# Fitting a minibinder to an archaeal cupin

How does a small helical protein grip a surface where greasy side chains, exposed backbone and charged groups lie side by side? Covering nonpolar atoms is usually favorable, but taking water away from a polar group costs energy unless a new partner replaces it. Our target, a cupin domain protein from Euryarchaeota, poses this problem to a 70-residue minibinder. All structures and binding effects here are model predictions, and experiments might show something different.

Target sequence: MFFFYDRAEVVEMLPGLTRRTLVSDEKLMICRFDLEKGVEIPGHSHHQDQAGYVVSGRIRLSVDGKNCDLGPGDSYSAPSGAVHSALALERSVVVDTFSPPREDYRNTGD

Starting binder: DLSEERERLLRILRVQEKQAERRKRQGDPDAEEFSEKLAVYQELVKKAKTPSEFERVKKEAVELFAEYLA

Computed backbone of the complex, before any changes:
């Protein structure tokens, strides 16, 4: 099955944080997040395993108290229950995967 | 302009409520309390009169969203 960027619903979840759910199936979800410079996602956790990939920009990421600045091509993992946070040091684009899917992030009608 | 920022934040609150409703259907025990808090902030956002009051309410709402992202 194929998924197209232009067909995803655009959802602003926090001021300056926009989500597009690109892949949404039974076991896997891929979301694109666009972050304005200076946007902070405070520390949180969830039962899904999450792995992310920085497409552009620069993100200061914390996972279970370990901090790193990530640039294009870099990746991270937040296993189930790991507390993680992010700060966009520049305007950034990140692709995150979730397993199992975040049911609250599905597009309308999925 | 405060009215544009207010409208933007109200739209974000509606997104959060829609996500909370989905979580309720999935049996998340925290989703009901989250929805109740979201309703409080919807009213506070509508009623904030000054820029400094609005920024305080916005900051608190964003902290609420982050607390319940999990």
């Amino acid at each position: 099955m194929f998924f197209f960027y232009d067909r995803a619903e655009v959802v602003e979840m926090l001021p300056g944080l926009t989500r597009r759910t690109l892949v949404s199936d039974e076991k896997l979800m891929i979301c694109r997040f666009d972050l304005e410079k200076g946007v902070e996602i405070p520390g949180h956790s969830h039962h899904q395993d999450q792995a992310g990939y920085v497409v552009s920009g620069r993100i200061r990421l914390s996972v279970d108290g370990k901090n790193c600045d990530l640039g294009p091509g870099d990746s991270y993992s937040a296993p189930s229950g790991a507390v993680h946070s992010a700060l966009a040091l520049e305007r950034s684009v990140v692709v995150d995967t979730f397993s199992p899917p975040r049911e609250d992030y599905r597009n309308t009608g999925d | 302009d405060l009215s544009e920022e207010r409208e933007r934040l109200l739209r974000i609150l509606r997104v959060q409520e829609k996500q909370a409703e989905r979580r309720k259907r999935q049996g998340d025990p925290d989703a009901e309390e989250f929805s109740e808090k979201l309703a409080v902030y919807q009213e506070l956002v509508k009623k904030a009169k000054t820029p400094s009051e609005f920024e305080r309410v916005k900051k608190e709402a964003v902290e609420l969203f982050a607390e319940y992202l999990a």

The binder's first and third helices flank the target's L14 and P15. The first also reaches the target's acidic E12, E103 and D104, while the binder's tail lies near the target's H44. Each mutant is made from the template, meaning the best design so far, and compared with it. Mutations always belong to the binder.

## I12L+R22K+L69T

How is I12L+R22K+L69T expected to bind relative to the template? Binding is likely much impaired. In the template, I12 rests on the target's E12, L14 and P15, R22 hydrogen-bonds to the target backbone at D104 and R106, and L69 lies against the target's H44. The mutant has no reliable bound arrangement. Two of these swaps look conservative, but we cannot separate their effects from the third.

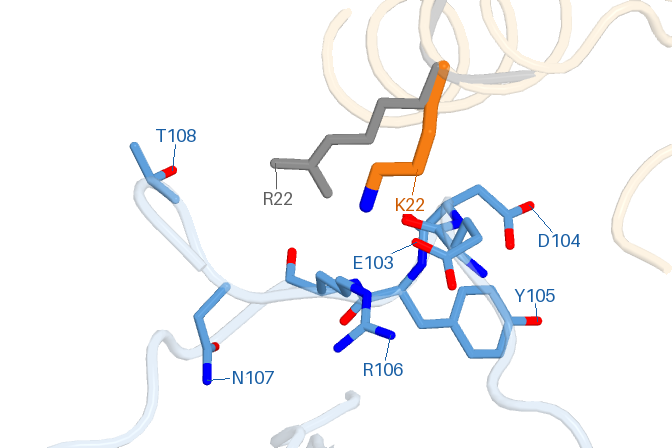
R22K is overlaid on the template's pose near target residues E103 to T108, with the old side chain gray, the new one orange and the target's residues blue. In every panel, a dashed line is a polar contact in that particular model; the discussion ignores those that don't recur across predictions.

## Q19K

What's the likely effect of Q19K? A loss in binding is predicted. The glutamine hydrogen-bonds to the target's R19 and touches its D104 and Y105. Lysine forms a salt bridge with D104, but gives up that hydrogen bond and approaches the target's positive R102. Binder R8 also loses a salt bridge to target E36. The repulsion and lost partners plausibly outweigh the new ion pair.

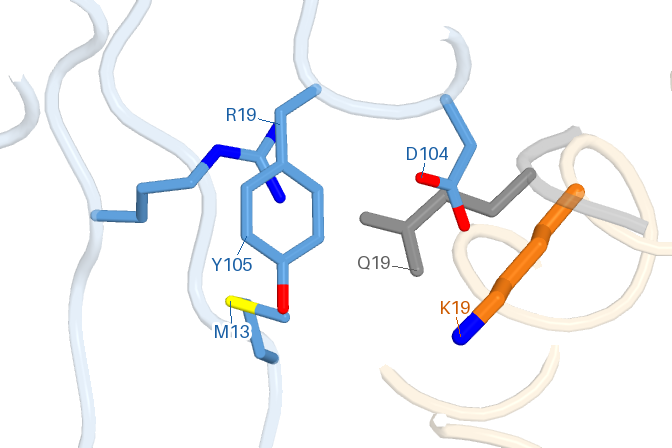
Q19K is shown with the target's M13, R19, D104 and Y105.

## I12F+Q26K+L69F

Is I12F+Q26K+L69F expected to enhance or reduce affinity? It is expected to reduce it sharply. Lysine might seem suited to position 26, where glutamine touches the target's acidic E103, but it arrives with two rigid rings in place of aliphatic interface residues. No trustworthy pose emerges, so this mutant alone cannot tell us which mutation is responsible.

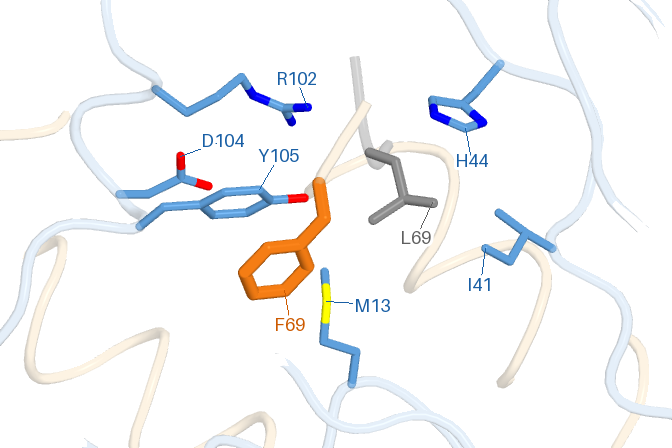
L69F is shown among the target's M13, I41, H44, R102 and Y105.

## I12F

Take I12F alone: does predicted binding drop? Yes, it drops steeply, and the binder's placement is again uncertain. This mutation could therefore account for the previous loss, although that does not clear its companions. Isoleucine's seat against the target's E12, L14 and P15 may be too tight for a phenyl ring.

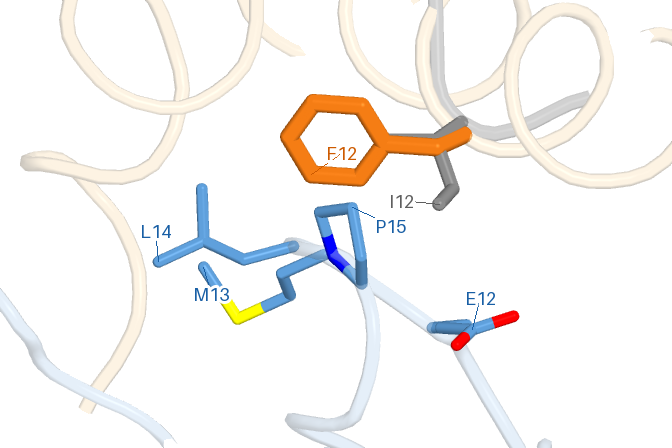
I12F is overlaid on the template's pose beside the target's E12, M13, L14 and P15.

## V62K

Where should V62K stand against the template? Its binding is likely far weaker. Valine, on the third helix, meets the nonpolar ring of the target's P15, whereas the lysine mutant finds no convincing pose. A long, charged side chain would probably struggle for both room and water here.

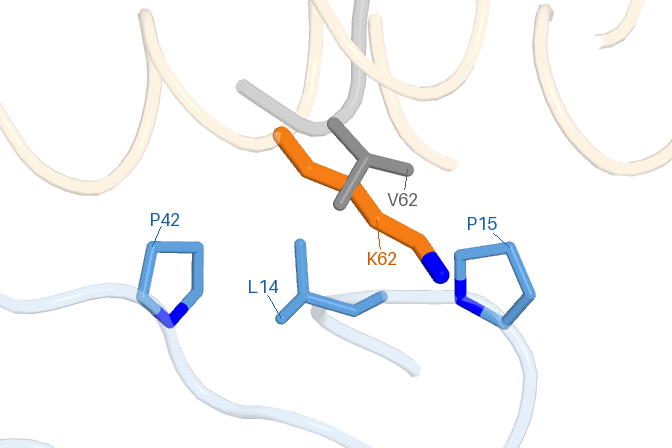
V62K is shown with the target's L14, P15 and P42.

## V15A+R22Y+F65V

What is V15A+R22Y+F65V likely to do? It likely weakens binding. Alanine only grazes the target's V11, which valine covers. Tyrosine has no stable contact to replace arginine's hydrogen bonds to the target backbone, while V65 still reaches the target's L14. The binder's Q16 and Q19 also lose their hydrogen bonds to target M13 and R19, respectively. Thinner packing and lost polar contacts may both contribute.

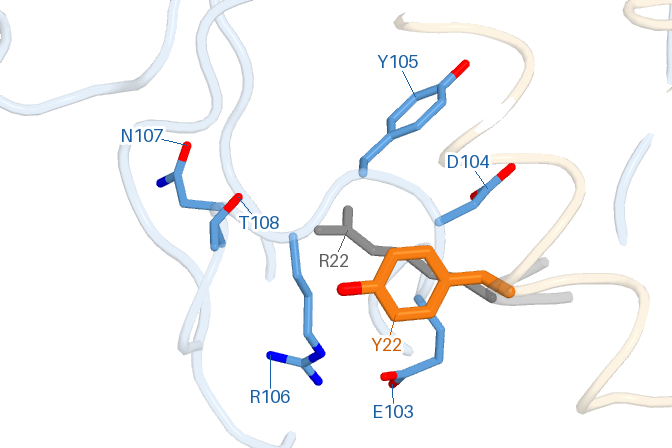
R22Y is shown beside target residues E103 to T108.

## R8H+K18S+K58Y

Should we expect R8H+K18S+K58Y to raise affinity or lower it? We should expect a large reduction. In the template, R8 forms salt bridges with the target's E12 and E36, K58 touches the target's P15, and K18 has no lasting contact. Histidine, shorter and mostly neutral, would be a poor substitute in those bridges. With three mutations and no dependable pose, however, that explanation remains a guess.

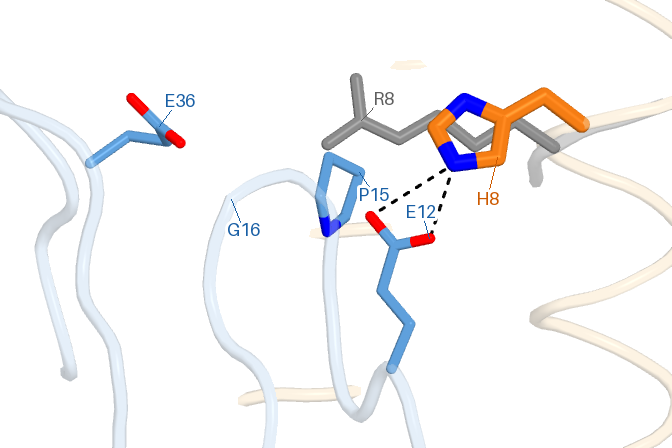
R8H is shown with the target's E12, P15, G16 and E36.

## L69W

Judge the L69W mutant: does modelled binding drop? No, it climbs. Leucine touches the target's H44, while tryptophan spans the target's M13, L14, I41 and H44. Binder V62 also gains contact with target L14 and P42, although binder A70 leaves target S45 and H46. The broad indole ring seems to fill a largely nonpolar hollow that leucine leaves partly empty. L69W joins the template.

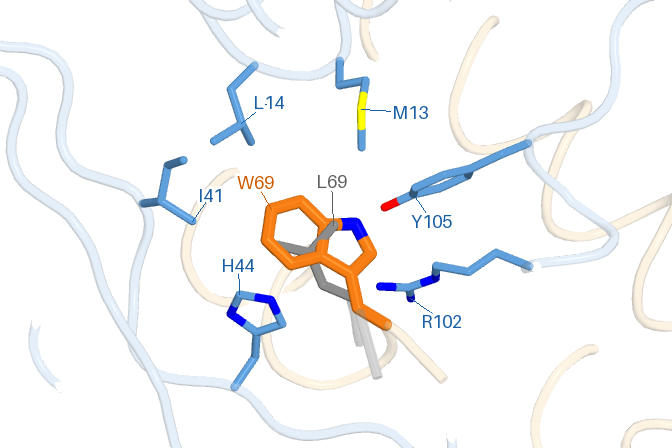
L69W is shown among the target's M13, L14, I41 and H44.

## F65R

How is F65R expected to compare with this new template? Binding is likely severely impaired. Phenylalanine lies against the target's L14, and with arginine the complex has no well-defined arrangement. Valine keeps that contact in the earlier triple mutant, which suggests that the trouble here is placing a charge against a hydrocarbon surface.

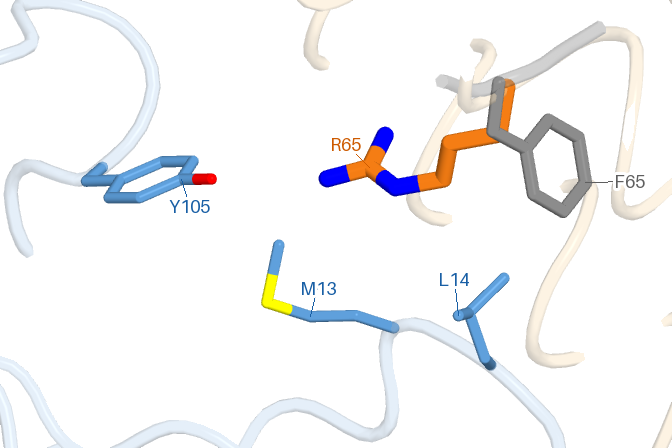
F65R is shown beside the target's M13, L14 and Y105.

## W69V

What's the likely effect of W69V? A large loss in binding is predicted. Valine still touches the target's M13 and L14, but no longer packs against its I41 and H44. The binder backbone at positions 69 and 70 gains hydrogen bonds to H44, apparently too little compensation. As with leucine, a smaller side chain seems unable to span the hollow.

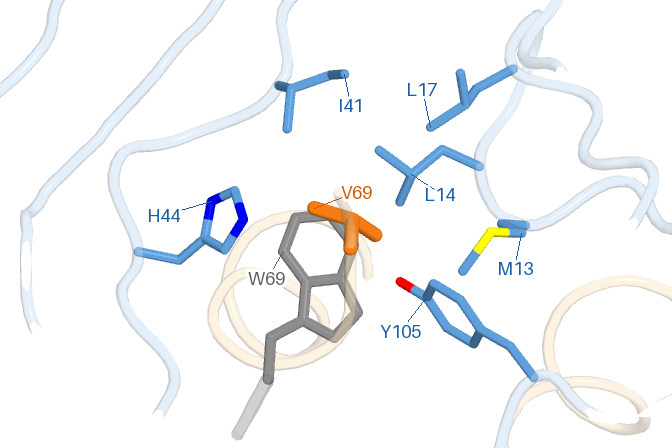
W69V is shown near the target's M13, L14, L17, I41 and H44, with the template overlaid on the mutant's pose.

## Y41R

Is Y41R expected to strengthen or weaken binding? It is expected to weaken it greatly. Neither residue at this second-helix position makes sustained contact with the target. Elsewhere, binder Q19 loses touch with target Y105, and the backbone of binder W69 gains a hydrogen bond to target R102. These contacts do not explain the result. Perhaps the tyrosine supports the binder's own fold.

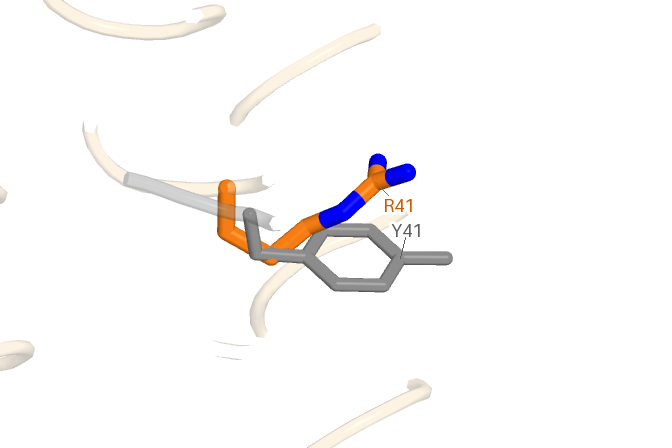
Y41R is shown with no target residue close enough to draw.

## Q16L

Consider Q16L: does computed binding fall? Yes, it falls a long way. Glutamine hydrogen-bonds to the backbone of the target's M13, which leucine's side chain cannot do, and leucine merely brushes the target's M13 and L14. The binder shifts, giving its V15 new contacts but costing its R8 both salt bridges. The glutamine probably holds the first helix in register, a job for a polar group even among greasy neighbors.

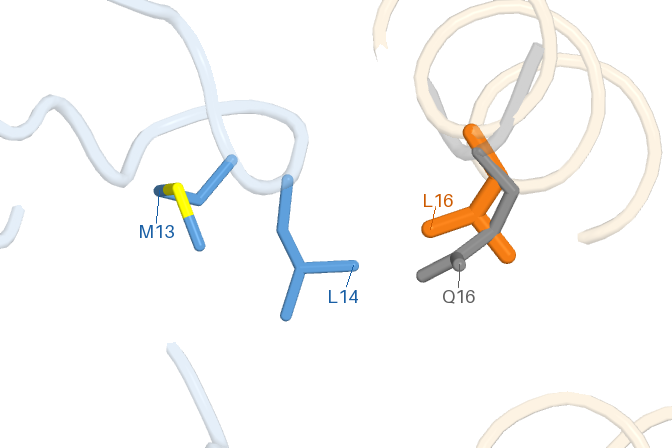
Q16L is shown beside the target's M13 and L14, with the template overlaid on the mutant's pose.

## A70Q

How should A70Q fare relative to the template? Binding is likely improved. Both terminal residues hydrogen-bond to the target's R102 through their backbone, so no new side-chain contact explains the gain. Binder W69 now also reaches target L17 and P42, while binder Q19 and R22 lose hydrogen bonds to target R19 and R106, respectively. A better-seated tryptophan may outweigh those losses. A70Q is carried forward with L69W.

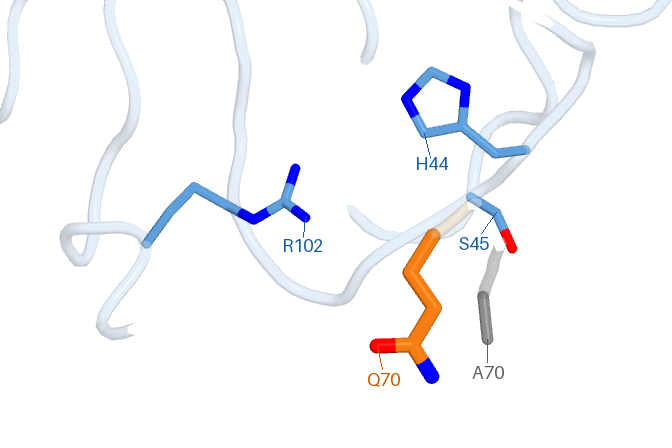
A70Q is shown near the target's H44, S45 and R102, with the earlier binder overlaid on the mutant's pose.

## V62M

What is the likely consequence of V62M? A heavy loss in binding is expected. Valine sits against the target's P15, and methionine, though also nonpolar, leaves the binder without a credible pose. Taken with V62K, this suggests that shape matters here: a short, branched side chain fits where longer ones do not.

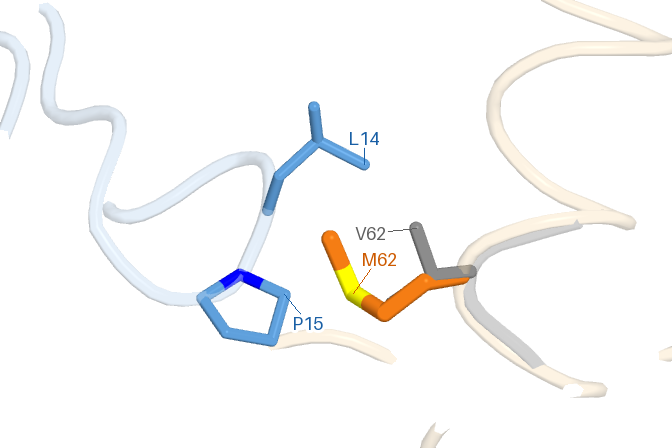
V62M is overlaid on the template's pose beside the target's L14 and P15.

## R22F+S52E+A66K

Is R22F+S52E+A66K expected to enhance or reduce affinity? It is expected to enhance it. F22 gives up arginine's hydrogen bond to the target backbone but lies against the target's E103 and D104, which tyrosine does not do in its different background. K66 keeps alanine's contact with the target's P42 and adds a salt bridge to its E40. Position 52 stays off the interface, and binder R8 loses its bridge to target E36. Either the ring or the ion pair could help, but neither is tested alone. All three mutations enter the template.

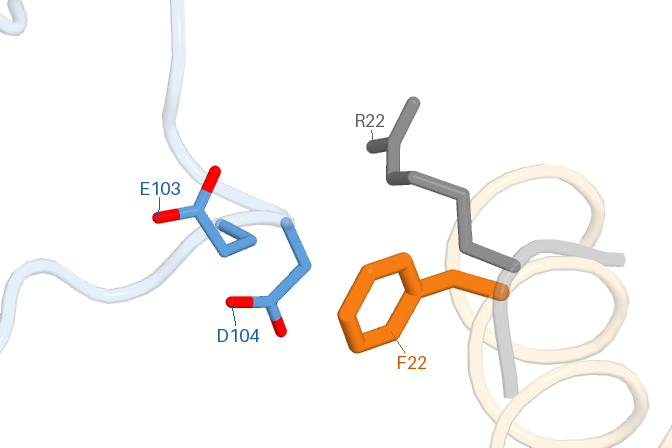
R22F is shown with the target's E103 and D104.

## R8K+I12W+V15M

Judge R8K+I12W+V15M: does predicted binding drop? Yes, it drops sharply, and the binder cannot be placed reliably. In the template, R8 pairs with the target's E12, I12 covers the target's E12, L14 and P15, and V15 meets the target's V11. Given I12F, the still larger tryptophan is a natural suspect, though the other mutations may contribute.

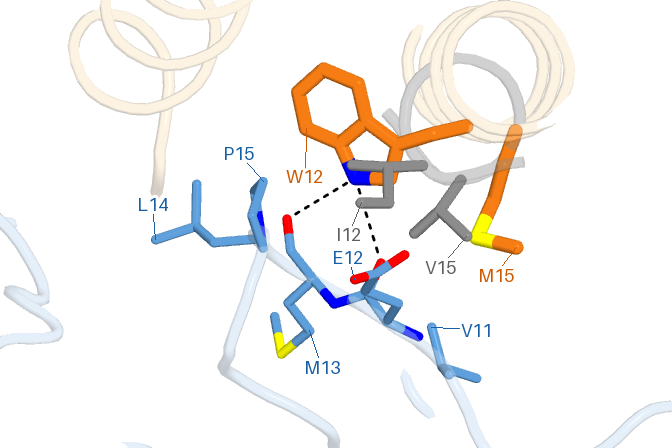
I12W+V15M is shown along target residues V11 to P15.

## What this target asks of a binder

The best design is R22F+S52E+A66K+L69W+A70Q, which is predicted to bind far better than the start and has a confidently modelled interface.

Final binder: DLSEERERLLRILRVQEKQAEFRKRQGDPDAEEFSEKLAVYQELVKKAKTPEEFERVKKEAVELFKEYWQ

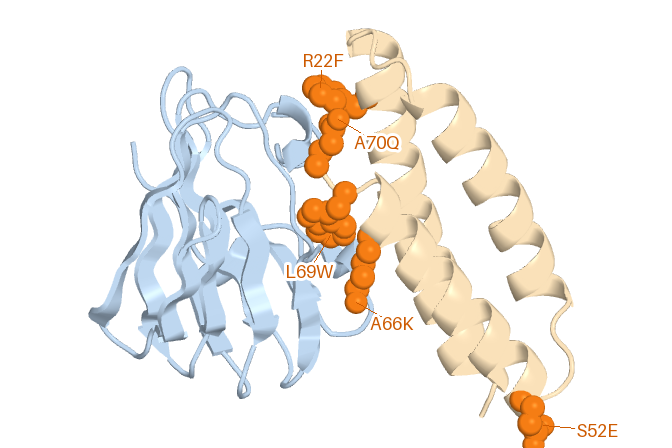
The final complex is shown with the target pale blue, the binder pale orange and the side chains that differ from the start as orange spheres.

The predictions favor a close nonpolar fit around the target's L14 and P15, supplied by the binder's branched I12 and V62 and aromatic F65. They favor extra bulk at binder position 69, where tryptophan reaches the target's M13, L14, L17, I41, P42 and H44.

Around that core, they favor polar groups with specific partners: binder Q16 with the backbone of target M13, binder Q19 with target D104, and binder R8 with target E12. Glutamine is preferred to alanine at the binder's end, while its F22 and K66 are supported only as a set with E52.

The predictions argue against aromatic rings at binder position 12, long side chains at 62, positive charge at 19 or 65, a small residue at 69, and removal of the amide at 16. They also disfavor arginine in place of the binder's Y41, so even a position away from the interface needs care.